Editing a nanobody against a CRM domain-containing protein

The target was a CRM domain-containing protein from Verrucomicrobiota, possibly a single domain of it. All structures and binding outcomes here came from computational prediction, and none was measured in an assay.

Target sequence: MSAPLTTRQICDLRGRAQRLEAVLKLGKLGITDGFLKSVNEALDQHELIKIKFADLKDQKRELAPQLATLTTSTLVTLIGNVAVLYRQQADPEKRKVDLD

Starting nanobody: QVQLQESGGGVVGPGGSLRLACAFSGRTSSIYVMAWFRQTPGEERDFVAAITMSDGTTSYGDFVEGRFTITRDNAKNTVNLQMNFLKPEDTADYYCAAFVLIGQYRQKTYWGQGTQVTVSS

The two are predicted to dock like this:
Amino acid sequence: MSAPLTTRQICDLRGRAQRLEAVLKLGKLGITDGFLKSVNEALDQHELIKIKFADLKDQKRELAPQLATLTTSTLVTLIGNVAVLYRQQADPEKRKVDLD
Amino acid sequence: QVQLQESGGGVVGPGGSLRLACAFSGRTSSIYVMAWFRQTPGEERDFVAAITMSDGTTSYGDFVEGRFTITRDNAKNTVNLQMNFLKPEDTADYYCAAFVLIGQYRQKTYWGQGTQVTVSS
């Protein structure tokens, strides 16, 4: 596990996330190995991603932390039906999100 | 490298119980989550249960409805899934998964071979 993000870092990520489009939608199947693979690939490519709850919205408070745990990412925020996840890319040359 | 060996599957009547076990070995200190998934033919593997290795926090898929309990035995490097009040809908191949973090950021998932659970009507 990487070090926890500071409050300042979380606020910075929230600001950056406002301009993002959702890259993935969680549907009625919920968390599957295929969905987790897609989330991990999106995190590797973009580091900061939005996931929209297209279904299962009444479970979002449980599902969003589960997604973060299963992908070793940070749940930056959950607003409305959108979860924002962050995980730094392992390859420094592929990193796109600059944190202090 | 992480190796996983599931056991405990079988045939049981509705309302019955089974206890699945997953022995894990190899680079086990890099495992951050152990989990169970299940799969029926033609479908993706559905999340069943997970346990976080650092603090023992558990989580469960919605369909579990309190009937399953994931536990771990640190001394034996195993995780178990106690399955109670089994329904025909629980019939599936059950897979153990190890979620591994190499360094701080590289995620990799290892899968077992699966163990069949059949709940016959």

Residues are numbered sequentially along each chain, without an antibody numbering scheme. The starting nanobody sat on the target with both its framework and its loops. Framework F37, F47 and W111 lay against target I31, D33, L36 and L70, while E44 and R45 hydrogen-bonded along target T32 to G34. CDR1 met target T72, CDR2 met target Q66, and CDR3 stretched from target L36 and N40 to S2, Q88 and A90. Each candidate was compared with the reference, the best design up to that point.

Candidate 1 combined Y32M in CDR1 with Y105R in CDR3. Y32 had packed against and hydrogen-bonded to target T72, while Y105 had lain against target S2, Q88 and A90, with a hydrogen bond to Q88. The pair was predicted to be strongly deleterious. No reliable pose emerged. Removing both aromatic rings may have cost too much packing, but the blame could not be divided.

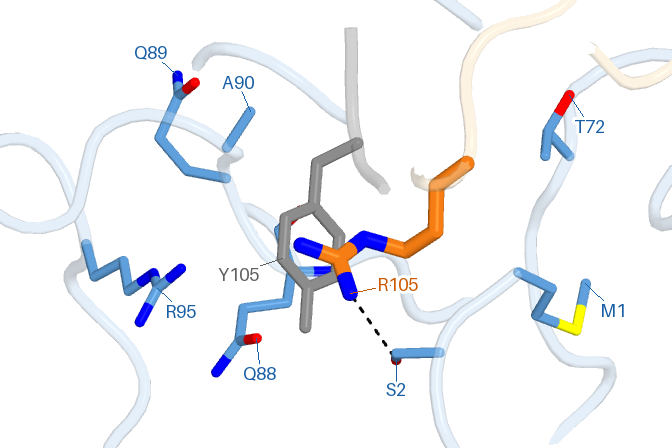
Y105R near target S2, Q88 and A90, with the old side chain gray, the new one orange and target residues blue. Throughout, dashed lines are the polar contacts of just the one model drawn; the description keeps to bonds found in a majority of the models.

Candidate 2 made the CDR3 edits F99Y and Y105N. F99 had rested on target L36 and L70, and Y105 on the patch around target A90. The prediction was again strongly deleterious, and the binder could not be placed with confidence. A hydroxyl beside leucines and a short amide replacing a ring were both plausible liabilities.

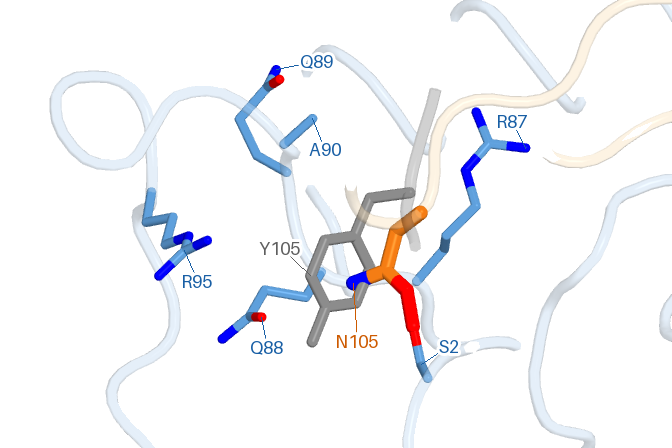
Y105N near target S2, Q88 and A90.

Candidate 3 paired Y32L with F99L, replacing the rings that touched target T72 and target L36 and L70, respectively. This was predicted to be highly deleterious. The pose was uncertain, leaving no contacts to explain why leucines served poorly.

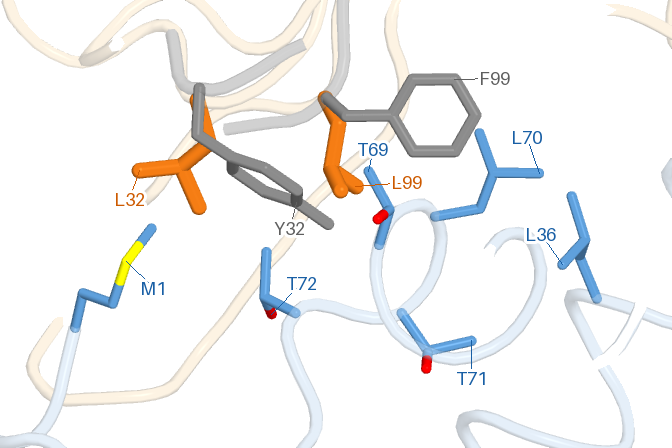
Y32L and F99L near target L36, L70 and T72.

Candidate 4 carried L101A and Y105L in CDR3. L101 had leaned on target T72, and Y105 on target S2, Q88 and A90. Together the edits were predicted to be deleterious. No dependable pose was found, perhaps because both shrank the surface the loop offered.

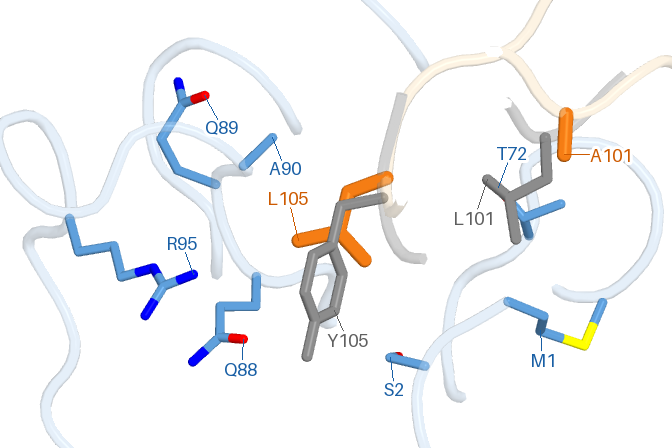
L101A and Y105L near target T72, Q88 and A90.

Candidate 5 made only Q107R, at a CDR3 glutamine that had hydrogen-bonded to target N40. The edit was predicted to be beneficial and entered the reference. R107 hydrogen-bonded to target T72 and packed against target R87, despite their shared positive charge. L101 lost target T72, and Y105 lost target Q88. Arginine's longer reach and hydrogen-bond donors probably outweighed these costs.

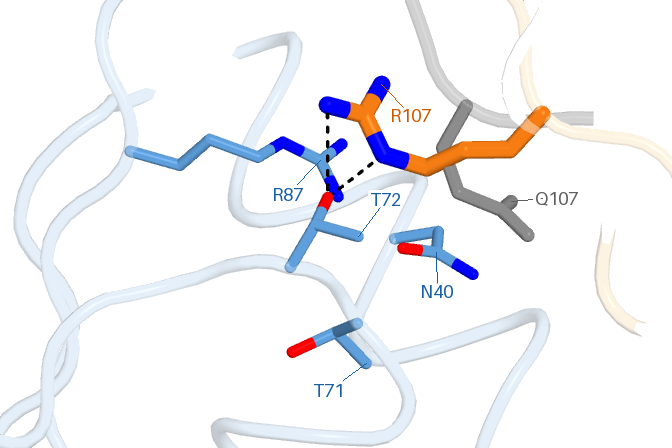
Q107R among target N40, T71, T72 and R87.

Candidate 6 tested F99W, enlarging the ring that sat on target L36 and L70. A strongly deleterious effect was predicted. No trustworthy pose remained, and the likeliest reading was that tryptophan was too bulky for the space by these leucines.

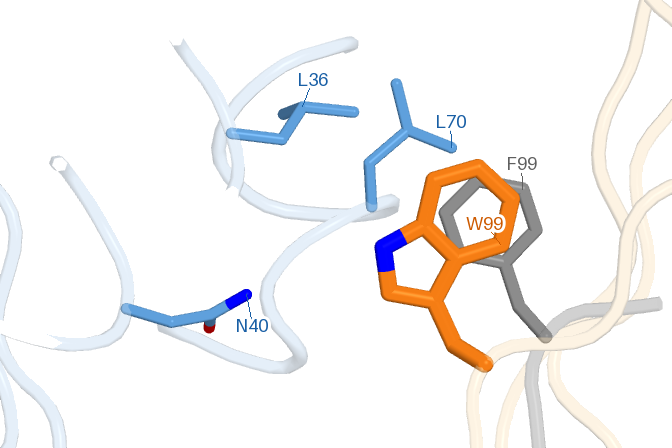
F99W near target L36, N40 and L70.

Candidate 7 joined F99V to Y105F. In the reference, F99 touched target L36 and L70, and Y105 touched target A90. The combination was predicted to be beneficial, and both edits were carried forward. V99 only grazed target L70 and T72, while F105 stayed on A90. L101 regained target T72, and R107 added hydrogen bonds to target N40 and the L70 backbone, as Y32 lost its own bond to that backbone. The smaller valine may have let CDR3 settle, and packing on alanine needs no hydroxyl, but neither edit was tested alone.

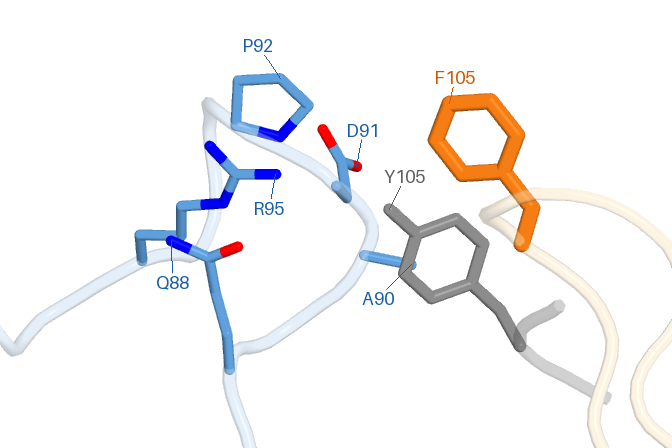
Y105F near target Q88, A90 and R95.

Candidate 8 made T57S in CDR2, where the threonine had no consistent contact with the target. It was predicted to be neutral, and the reference stayed. Serine made no lasting contact either, so the lost methyl group probably mattered little.

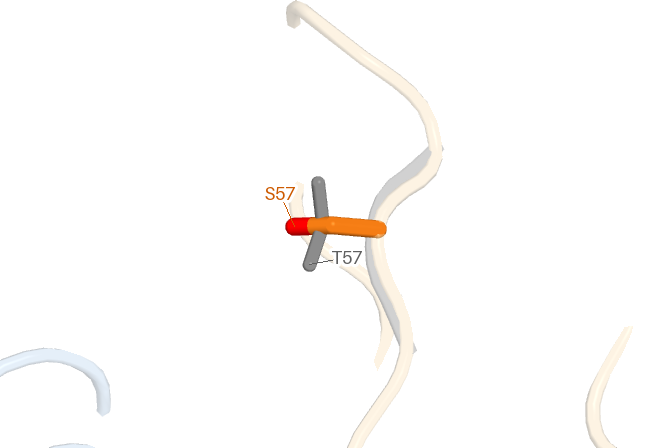
T57S, with no target residue close enough to be drawn.

Candidate 9 combined V99F with L101R. V99 had brushed target L70 and T72, and L101 had packed against target M1 and T72. The result was predicted to be strongly deleterious. F99 returned to target L36 and L70, but R101 kept only M1, and framework R45 lost packing and a hydrogen bond at target D33. The restored ring evidently could not offset the disturbance.

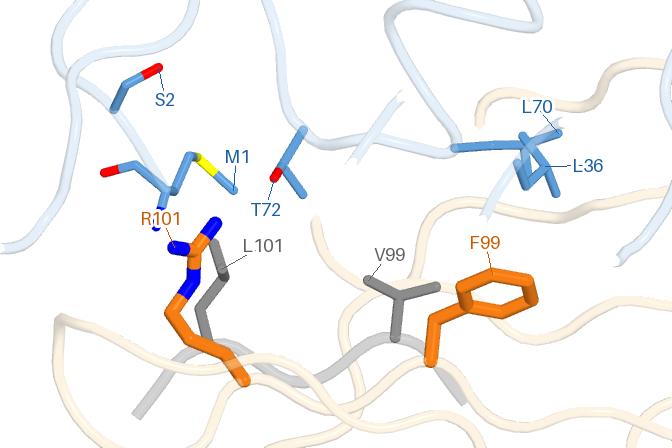
V99F and L101R near target M1, L36, L70 and T72.

Candidate 10 took L101R alone, again replacing the leucine on target M1 and T72. It too was predicted to be strongly deleterious. R101 left both partners and scarcely reached target A90, while R107 lost its bond to the target L70 backbone. A long, charged side chain seemed unsuited to this small packing site, which could have sufficed to explain candidate 9.

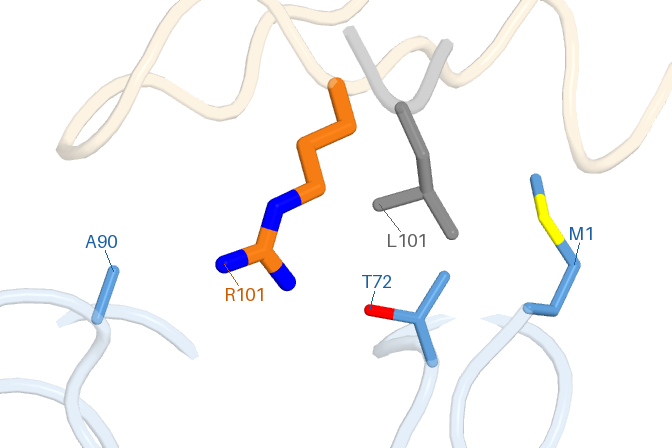
L101R near target M1, T72 and A90.

Candidate 11 paired Y32I with R107L. Y32 had rested on target T72. R107 had packed against target T71 and hydrogen-bonded to target N40, T72 and the L70 backbone, close to the positive R87. The prediction was severely deleterious, with no credible pose. Leucine's side chain could make none of those hydrogen bonds, a likely cost, although Y32I may have contributed.

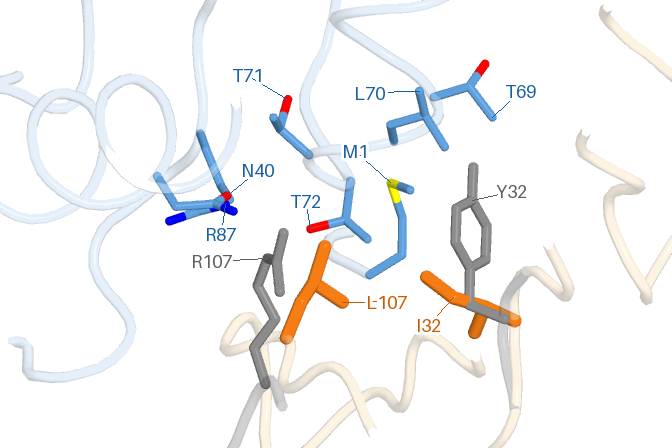
R107L and Y32I near target N40, L70, T72 and R87, with the candidate laid onto the earlier design's pose.

Candidate 12 introduced Y32M and V99L, where tyrosine had packed against target T72 and valine had lightly met target L70 and T72. These edits were predicted to be deleterious. M32 kept T72 and L99 packed against L70, but L101 lost target T72 and R107 lost the target L70 backbone. Either edit may have nudged CDR3 out of place.

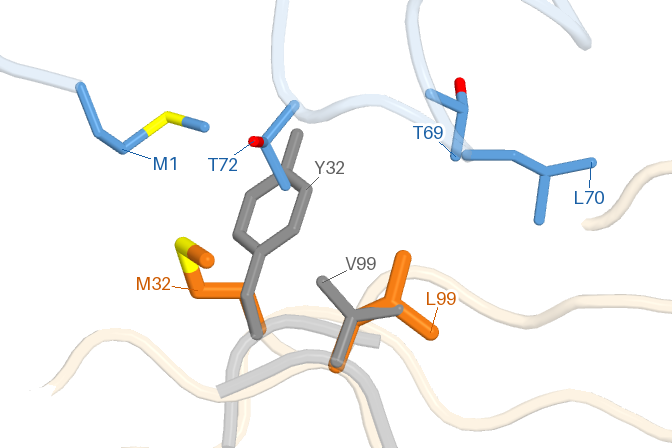
Y32M and V99L near target T69, L70 and T72.

Candidate 13 combined S59G in CDR2 with Q104R in CDR3. S59 had only skimmed target Q66, and Q104 had no stable partner. The pair was predicted to be strongly beneficial, and both edits joined the reference. R104 packed against target S2 and hydrogen-bonded to target Q88, while G59 remained in faint contact with Q66. Binder V33 gained target T69, and binder Y60 lost its backbone bond to Q66. Binder D62 exchanged packing on target Q59 for a backbone bond to it and packing on target L56. Arginine probably added an anchor and glycine may have allowed a closer fit, but their shares were not separated.

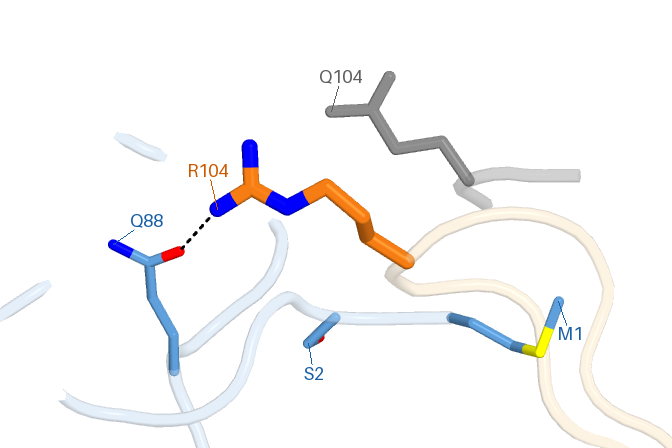
Q104R near target M1, S2 and Q88, with the old binder laid onto the new pose.

Candidate 14 made V33P in CDR1, at the valine resting on target T69. This was predicted to be highly deleterious. Proline still touched T69, but R104 lost its bond to target Q88 and F105 came off target Q89. Proline's rigid backbone may have shifted neighbouring CDR3.

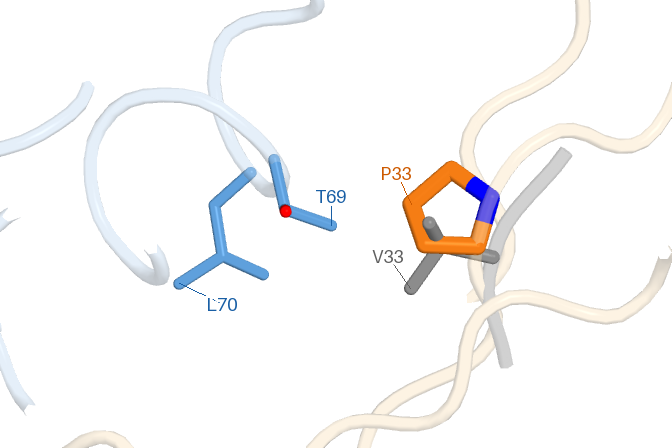
V33P beside target T69 and L70.

Candidate 15 carried G59S and G103N. G59 had grazed target Q66, and G103 in CDR3 had shared a backbone hydrogen bond with target M1. A strongly deleterious outcome was predicted. N103 had no lasting contact, while S59 packed against Q66. Binder Y60 and D62 largely resumed their earlier contacts, and V33 lost target T69. Both sites may have needed glycine's small size or flexibility, though the effects were confounded.

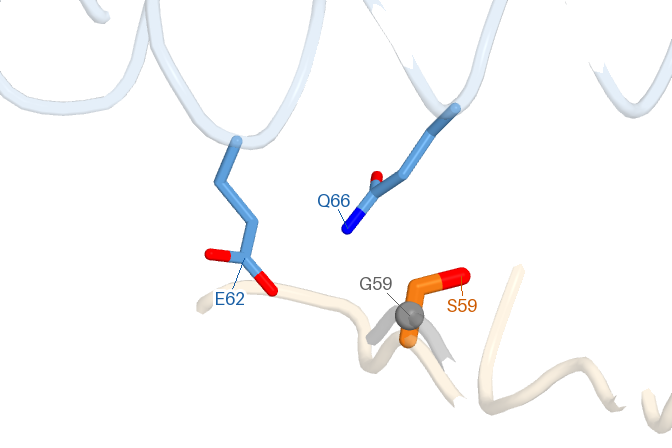
G59S near target E62 and Q66.

Candidate 16 tested Y32H, where the tyrosine now lay on target T69 and T72. The edit was predicted to be neutral and was not kept. Histidine held only T72, suggesting that a smaller aromatic ring was enough.

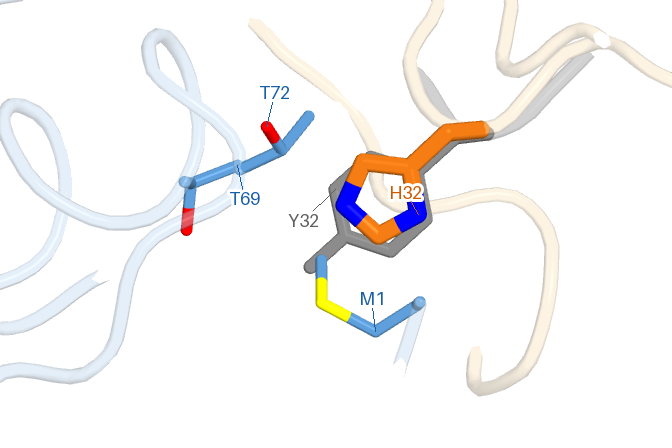
Y32H near target M1, T69 and T72.

Candidate 17 made G59P at the glycine just touching target Q66. It was predicted to be strongly deleterious. Proline packed against Q66, and binder Y60 bonded to that residue again. However, Y32 and V33 both lost target T69, and R45 lost a backbone bond to target D33. As with serine, filling this spot seemed to hold CDR1 away from the target helix.

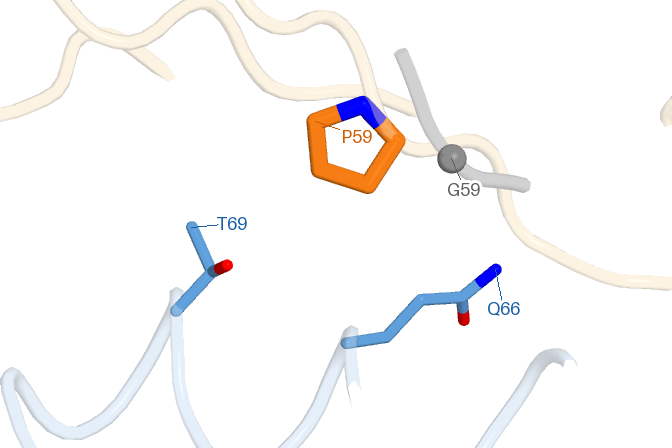
G59P near target Q66 and T69.

The best design overall was candidate 13, carrying S59G, F99V, Q104R, Y105F and Q107R. It had a confidently modelled interface and was predicted to bind far better than the start.

Final nanobody: QVQLQESGGGVVGPGGSLRLACAFSGRTSSIYVMAWFRQTPGEERDFVAAITMSDGTTGYGDFVEGRFTITRDNAKNTVNLQMNFLKPEDTADYYCAAVVLIGRFRRKTYWGQGTQVTVSS

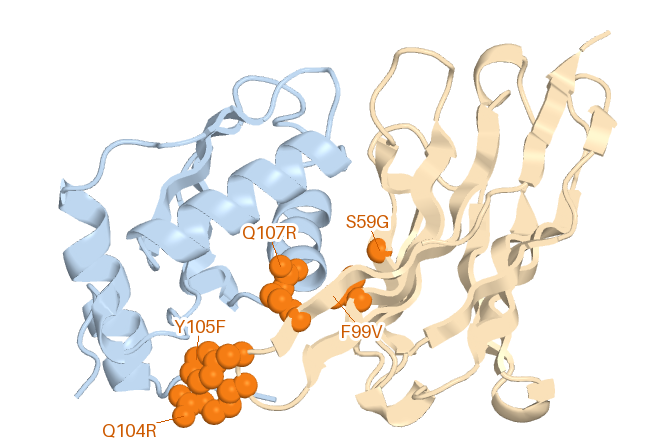
The whole final complex, with the target pale blue, the binder pale orange and side chains that differ from the start as orange spheres.

The predictions favored a binder that covered target I31, D33, L36 and L70 with framework aromatics F37, F47 and W111, and hydrogen-bonded to target T32 to G34 through E44 and R45, although these positions were never edited. Around target T69 and T72, they favored an aromatic ring at binder position 32, valine at 33 and leucine at 101. Polar target N40, T72 and Q88 suited the long hydrogen-bond donors R107 and R104, and target Q88 to A90 suited a ring at 105. Small residues were favored at 59, 99 and 103, on evidence that came partly or wholly from paired edits. The predictions argued against tryptophan at 99, arginine at 101 and proline at 33 or 59, and more tentatively against removing the rings at 32 and 105 or the arginine at 107.